Interviewer: How does this starting minibinder sit on the UV protection and mutation protein from Alishewanella sp. WH16-1?

Target sequence: MLLCRLVEVYRMAVFKTQDYIEQTLDLNELCIRHPAATFLVRVGGDSMKDKGILDGDVLVVDRSETAVHGSVIVASLNREFTVKELCLKPIKQLLPHNKAYKPILLTERDEFEVFGVVVSVVRRMTR

Starting design: EERIEIFQVDWKEGKFWVRVGDKWYPFSFEELEKMAEETDDPEEAEEIEFLLEAASALKAYQEKKEEEEQ

Predicted complex (target, then binder):
Amino acid sequence: MLLCRLVEVYRMAVFKTQDYIEQTLDLNELCIRHPAATFLVRVGGDSMKDKGILDGDVLVVDRSETAVHGSVIVASLNREFTVKELCLKPIKQLLPHNKAYKPILLTERDEFEVFGVVVSVVRRMTR
Amino acid sequence: EERIEIFQVDWKEGKFWVRVGDKWYPFSFEELEKMAEETDDPEEAEEIEFLLEAASALKAYQEKKEEEEQ
Repeated sequence: MLLCRLVEVYRMAVFKTQDYIEQTLDLNELCIRHPAATFLVRVGGDSMKDKGILDGDVLVVDRSETAVHGSVIVASLNREFTVKELCLKPIKQLLPHNKAYKPILLTERDEFEVFGVVVSVVRRMTR
Repeated sequence: EERIEIFQVDWKEGKFWVRVGDKWYPFSFEELEKMAEETDDPEEAEEIEFLLEAASALKAYQEKKEEEEQ
């Protein structure tokens, strides 16, 4: 798995250089230190298939854009990231674009935060 | 269930940030290119190359947005 491999390579590089200070950050520190408003988000799953977002796609996500009714967003819901359409009317909910998935109704009990608005989709066409 | 992987690209410092859990790990673009060249796993090489291509798309978007703000 690529993420596990990347962490392994980073830890080996820190070990080889004898750099005692690990240079990792949490999300809040990264956003403050690197105020760039645009992120890449790779999607595993197919809940947005009928909106043209396929498994393995990479989304360009802009955190400076305001999410409105109908926006395709990356959100943190109860500390888990998801990609859905934001629906504000008549009831606040997150809509999938795949009939195999149900809408997620948002309540005041949910920890919900928009991470950013999806502005484009990058897809590898070969293989 | 969705699997969501989040990356941040800092073109000024030449860093590619990878989120794993609650931590972000930095790589230079040179480091990622080297990994893609040295790996024995062709899928890993293709995934890295694809992420680098996506980083270029992000750069193009950022440049276009900066032009519109002028």

Designer: Its first strand pairs with the target strand around Leu40 and Arg42. Two more strands meet the target's N-terminal helix and Leu25 region, while its second helix lies across target Val58, Val60 and Val122. All structures and binding outcomes here are computational predictions, without experimental measurement.

Interviewer: What happens with binder mutations Glu5 to Arg and Glu46 to Lys?

Designer: The variant greatly underperforms the start, our current template, in silico, with no reliable pose. Strand residue Glu5 lies against target Arg42, and helix residue Glu46 pairs with target Arg124 and Arg127. Positive replacements probably repel these arginines.

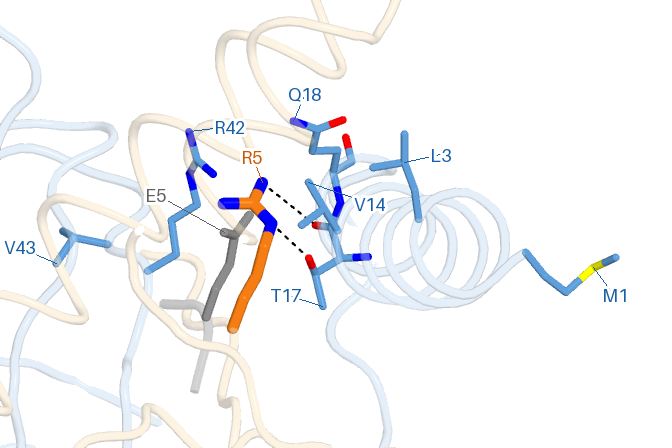
Glu5 to Arg near target Leu3 and Arg42, with the old side chain gray, the new orange and target residues blue. Dashes in these pictures mark polar contacts in a single prediction; only those that persist from model to model count as bonds in the text.

Interviewer: And Phe7 to Arg with Leu58 to His?

Designer: It underperforms badly, and its placement is uncertain. First-strand Phe7 and second-helix Leu58 both cover target Leu40, a greasy surface that polar groups likely suit poorly.

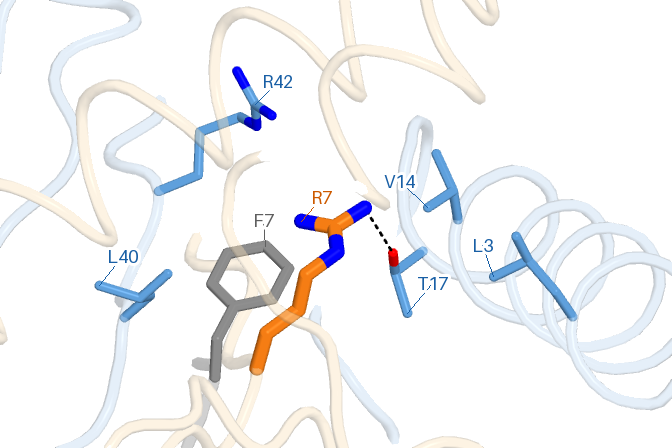
Phe7 to Arg near target Leu3 and Leu40.

Interviewer: Arg19 to Leu, Val20 to Met and Asp22 to Lys?

Designer: It performs about like the template. On the second strand, Leu19 gives up target Phe81, while Met20 keeps valine's contacts with target Leu3 and Val7. Loop position 22 remains peripheral.

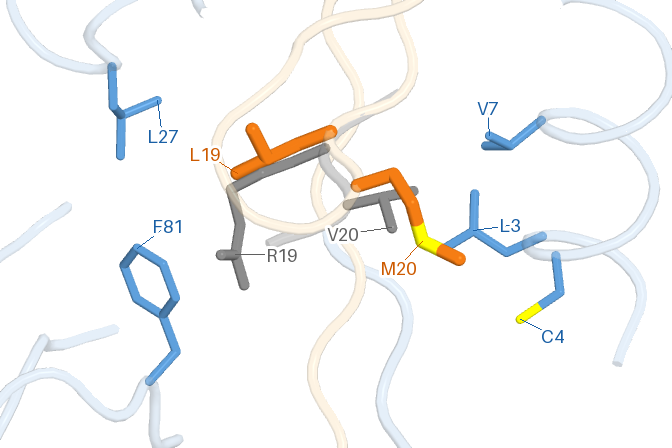
Val20 to Met and Arg19 to Leu near target Leu3, Val7 and Phe81.

Interviewer: Trp24 to Val, Glu47 to Phe and Tyr61 to Trp?

Designer: This underperforms severely, yielding no dependable pose. Third-strand Trp24 spans target Leu25, Leu27 and Leu30, which valine can hardly match. The helix mutations remove the groups bonding to target Arg42 and Asp62. Any could be responsible.

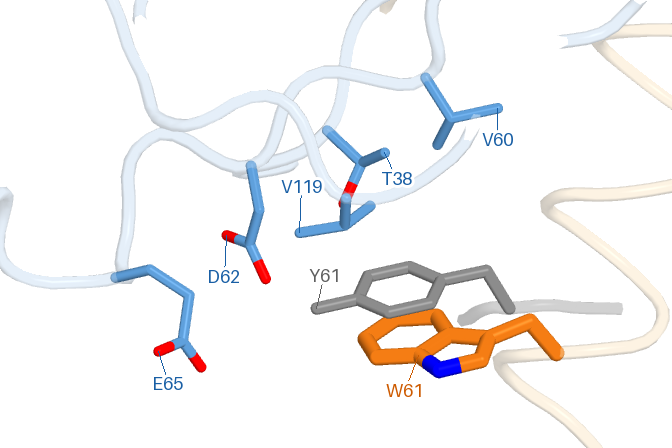
Tyr61 to Trp, overlaid on the earlier pose, near target Thr38 and Asp62.

Interviewer: Ile6 to Val with Asp22 to Leu?

Designer: The pair underperforms by a wide margin. First-strand Val6 retains target Phe39, Val41 and Phe115 but loses Phe81, and Leu22 makes no lasting contact. The shorter side chain may underfill this aromatic pocket.

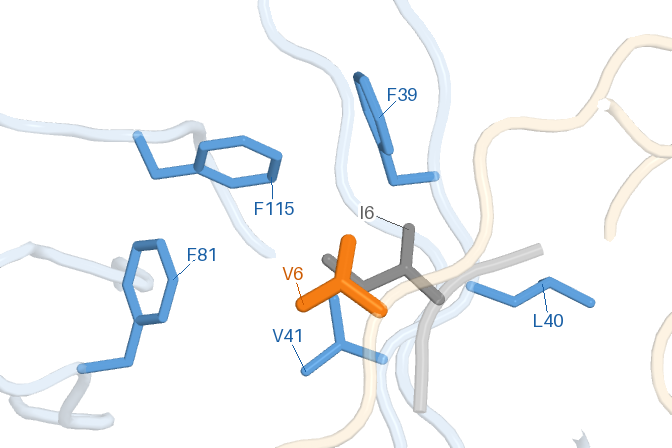
Ile6 to Val near target Phe39, Phe81 and Phe115.

Interviewer: Glu2 to Arg, Glu47 to Thr and Ala54 to Leu?

Designer: It underperforms heavily, without a trustworthy pose. Salt bridges from N-terminal Glu2 to target Lys84 and from Glu47 to target Arg42 become impossible. Leucine may also crowd the helix against target Leu40 and Val58.

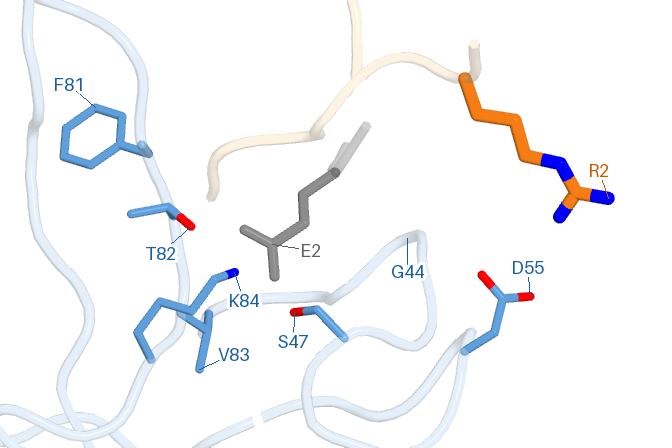
Glu2 to Arg, overlaid on the earlier pose, near target Ser47, Thr82 and Lys84.

Interviewer: Arg3 to Gly and Gln8 to Lys, in the first strand?

Designer: Together they underperform sharply. Lys8 keeps target Phe39 and adds Cys31, but Gly3 loses the backbone bond to target Gly44, and binder Glu2 loses hydrogen bonds. Flexible glycine may fray the strand.

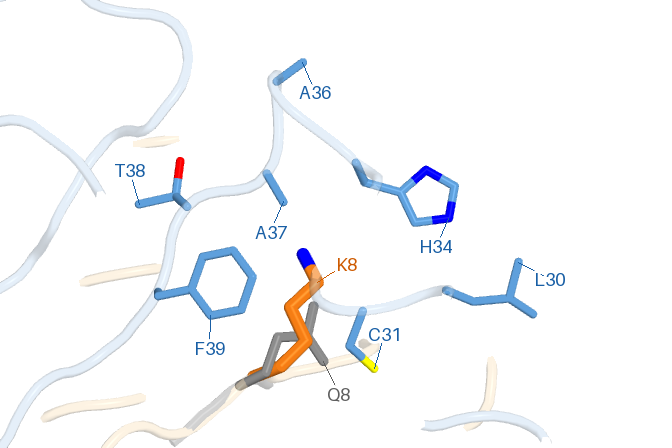
Gln8 to Lys near target Cys31 and Phe39.

Interviewer: Tyr25 to Lys with Leu51 to Phe?

Designer: Again the variant greatly underperforms, with no credible pose. Third-strand Tyr25 rests on target Val7 and Tyr10, packing that lysine probably cannot replace. Helix residue Leu51 only grazes the target, so phenylalanine's effect is unclear.

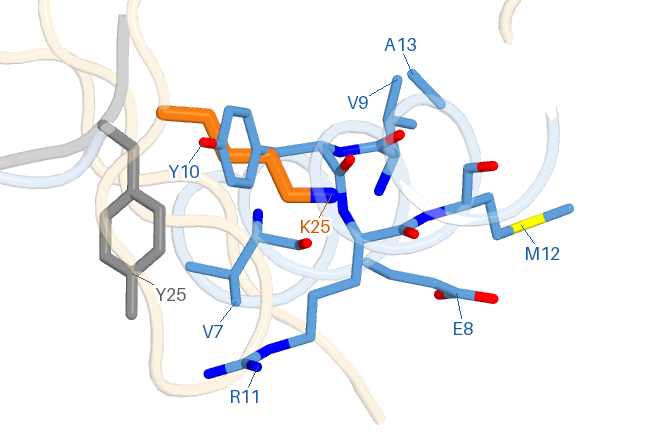
Tyr25 to Lys, overlaid on the earlier pose, near target Val7 and Tyr10.

Interviewer: Val20 to Asp and Phe50 to Leu?

Designer: This outperforms the template in silico and replaces it. Asp20 keeps target Val7 but drops Leu3. Leu50 keeps target Val58, Val122 and Arg123, releasing Arg124, which now pairs with binder Glu49. Binder Leu51 also packs more closely. The smaller leucine may let the helix settle, though neither mutation is isolated.

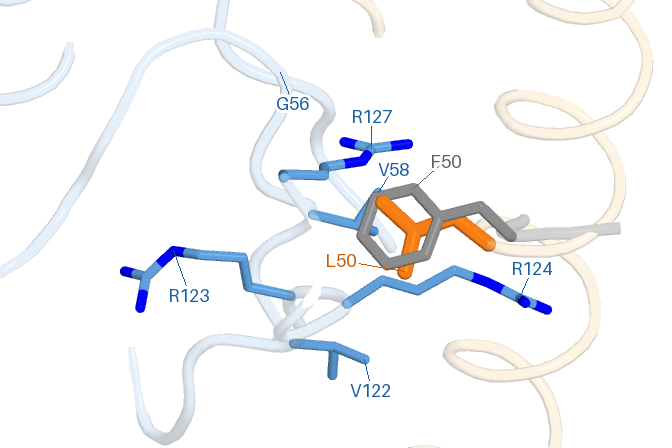
Phe50 to Leu near target Val58, Val122 and Arg124.

Interviewer: Ile48 to Trp and Lys65 to Ala, in the second helix?

Designer: They underperform the new template substantially, and the pose shifts. Trp48 trades target Leu2 for Leu6 and Val9, perhaps through sheer bulk. Ala65 forfeits salt bridges to target Asp62 and Glu65.

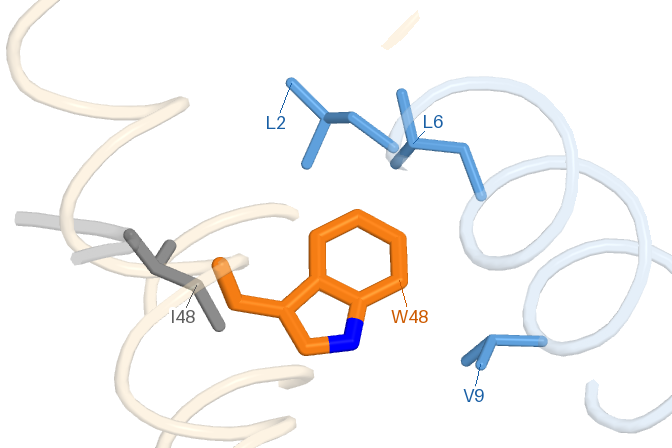
Ile48 to Trp near target Leu2, Leu6 and Val9.

Interviewer: Gln8 to Lys, Val9 to Pro and Glu44 to Phe?

Designer: The variant outperforms the template, and all three mutations carry forward. Lys8 adds hydrogen bonds to the backbone of target Ala36 and Thr38, while Pro9 stays on target Leu40. In the second helix, Phe44 exchanges a salt bridge with target Arg5 for packing across Leu2, Arg5 and Leu6, plausibly covering exposed hydrophobic surface. Lysine's presence here points to Gly3 as the earlier problem, although the background differs.

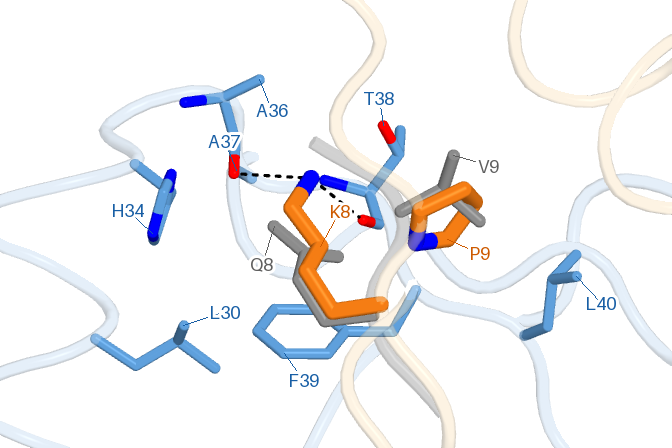
Gln8 to Lys and Val9 to Pro near target Ala36, Thr38 and Leu40.

Interviewer: Glu1 to Ser with Glu47 to Asp?

Designer: Performance is essentially unchanged, so the template stays. Terminal Ser1 leaves target Tyr101. Asp47 preserves the salt bridge to target Arg42 and adds Arg127, suggesting either acid serves.

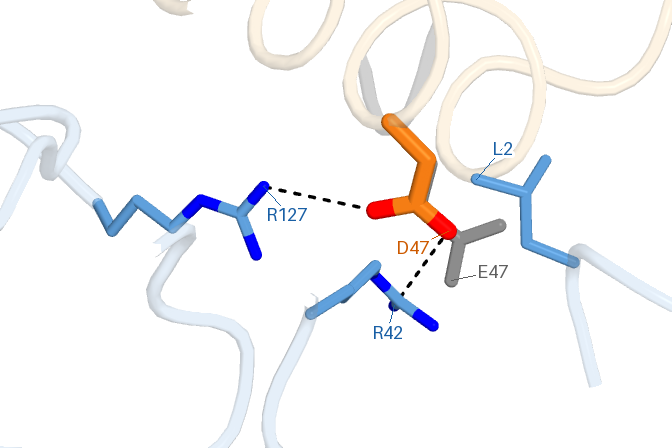
Glu47 to Asp near target Arg42 and Arg127.

Interviewer: Ile4 to Val, Val18 to Ala and Lys59 to Arg?

Designer: It comes out level. First-strand Val4 keeps target Phe81, swapping Val43 for Val41 and Thr82. Second-strand Ala18 loses target Leu6 at little apparent cost, and helix position 59 stays out of steady contact.

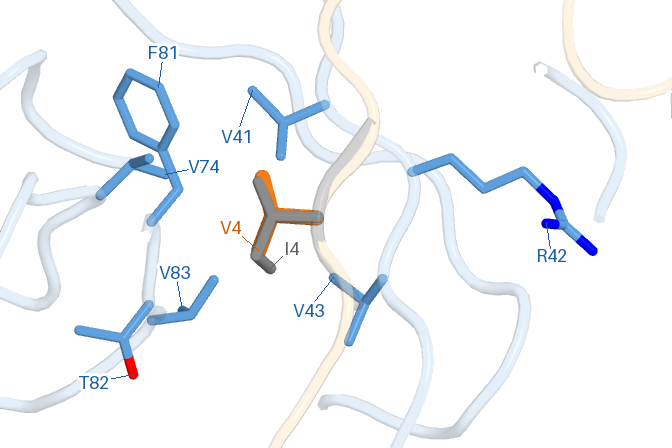
Ile4 to Val near target Val41, Val43 and Phe81.

Interviewer: Glu1 to Met, Glu13 to Asp and Phe44 to Asn?

Designer: This greatly underperforms, and no convincing pose emerges. The loop mutations alter contacts with target Tyr101 and His34. Small, polar asparagine probably cannot cover target Leu2 and Leu6 as Phe44 does.

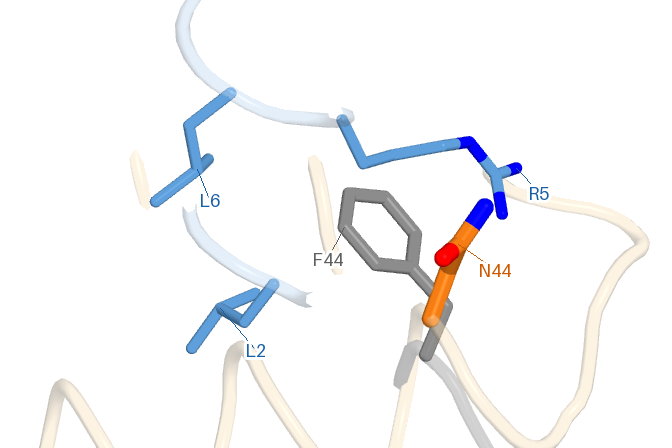
Phe44 to Asn, overlaid on the earlier pose, near target Leu2, Arg5 and Leu6.

Interviewer: Glu1 to Tyr, Glu5 to Ala and Phe44 to Met?

Designer: It underperforms, though less drastically. Tyr1 finds no stable partner. Ala5 keeps the strand pairing but loses the salt bridge to target Arg42, and Met44 leaves the leucine patch for target Val9. Either loss could matter.

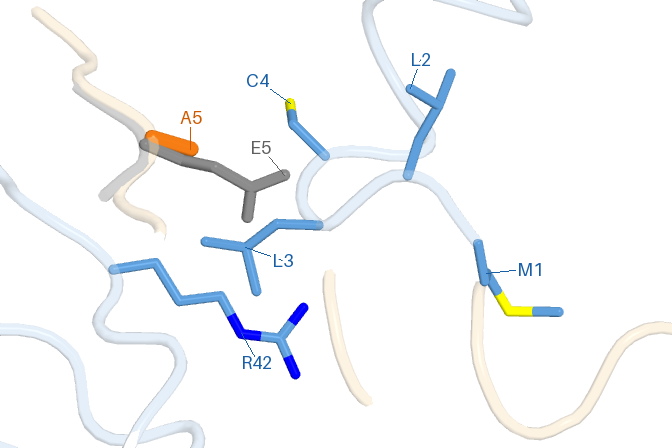
Glu5 to Ala near target Leu3 and Arg42.

Interviewer: Ile4 to Val, Trp11 to Phe and Ala57 to Val?

Designer: The result matches the template. Val4 repacks as before, and loop position 11 has no steady partner. Helix residue Val57 reaches target Val60 and Val122 without evident benefit.

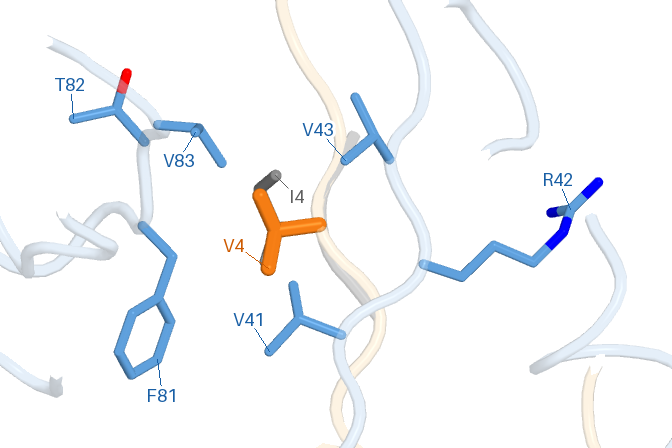
Ile4 to Val near target Phe81 and Thr82.

Interviewer: Arg3 to Glu, Ile4 to Asp and Leu58 to Ala?

Designer: It underperforms dramatically, leaving the pose unresolved. Glu3 reverses a charge beside target Met1. Asp4 would bring charge against target Val43 and Phe81, and Ala58 likely leaves a gap over target Leu40 and Val60.

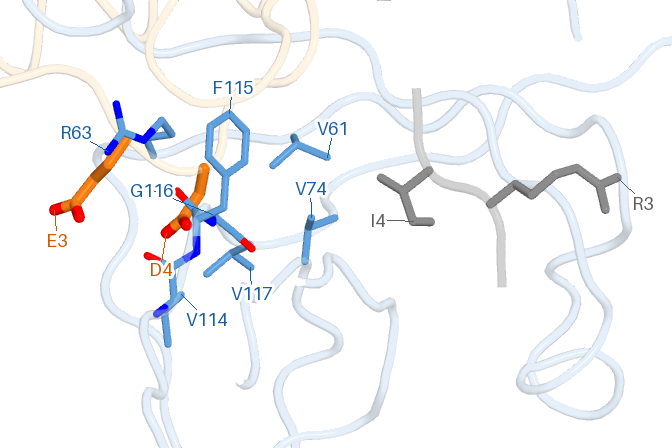
Ile4 to Asp and Arg3 to Glu, overlaid on the earlier pose, with target Val74 and Phe115.

Interviewer: Ala55 to Ile with Ala57 to Val?

Designer: Little changes in silico. These helix positions seem to tolerate modest growth: Ile55 still only brushes target Leu40, while Val57 meets target Val122.

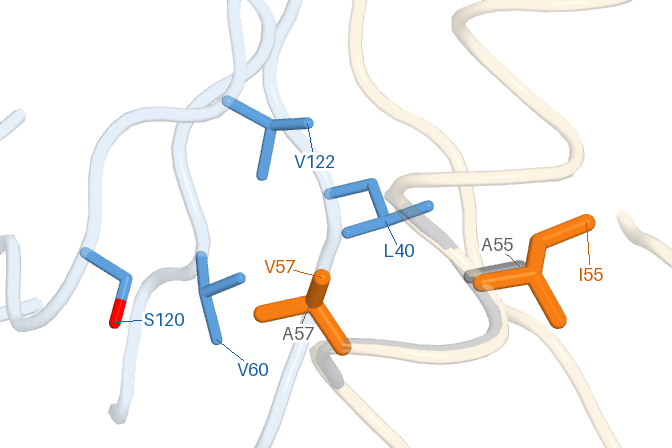
Ala57 to Val and Ala55 to Ile near target Leu40 and Val122.

Interviewer: Val18 to Phe, Ala57 to Tyr and Tyr61 to Trp?

Designer: The trio underperforms by far. Phe18 and Tyr57 add packing on the target's N-terminal helix and valine patch respectively, but Trp61 loses target Val119 and the hydrogen bond to Asp62. Both Trp61 variants fare poorly, which suggests tyrosine matters, though that mutation never appears alone.

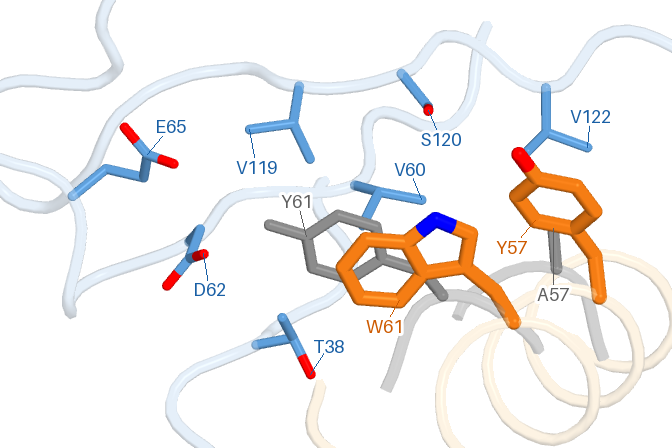
Tyr61 to Trp and Ala57 to Tyr near target Val60, Asp62 and Val119.

Interviewer: Which design is best overall?

Designer: The template carrying Gln8 to Lys, Val9 to Pro, Val20 to Asp, Glu44 to Phe and Phe50 to Leu. It far outperforms the start in silico, with a confidently predicted interface.

Final design: EERIEIFKPDWKEGKFWVRDGDKWYPFSFEELEKMAEETDDPEFAEEIELLLEAASALKAYQEKKEEEEQ

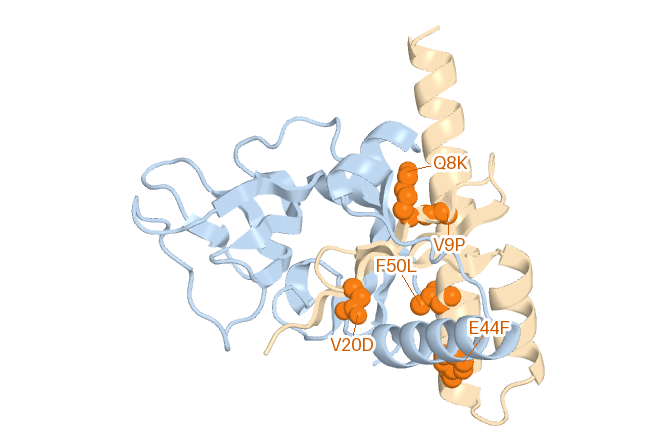
The final complex, target pale blue and binder pale orange, with side chains differing from the start as orange spheres.

Interviewer: What does this target want from a binder?

Designer: The predictions favor a first strand paired from target Leu40 to Gly44, with hydrophobic binder residues at 4, 6 and 7 and Lys8 reaching the target backbone. Binder Trp24, Tyr25 and Phe44 cover nonpolar patches, while Leu50 and Leu58 seat the helix. Acids at binder positions 2, 5, 46 and 47 complement the target's lysine and arginines, and binder Tyr61 and Lys65 engage target Asp62.

Since mutations come in groups, individual roles remain inferences. Still, the predictions argue against reversing those charges, putting polar groups on the hydrophobic contacts at 4, 7 or 58, placing glycine in the pairing strand, shortening Ile6, or introducing tryptophan at 48 or 61.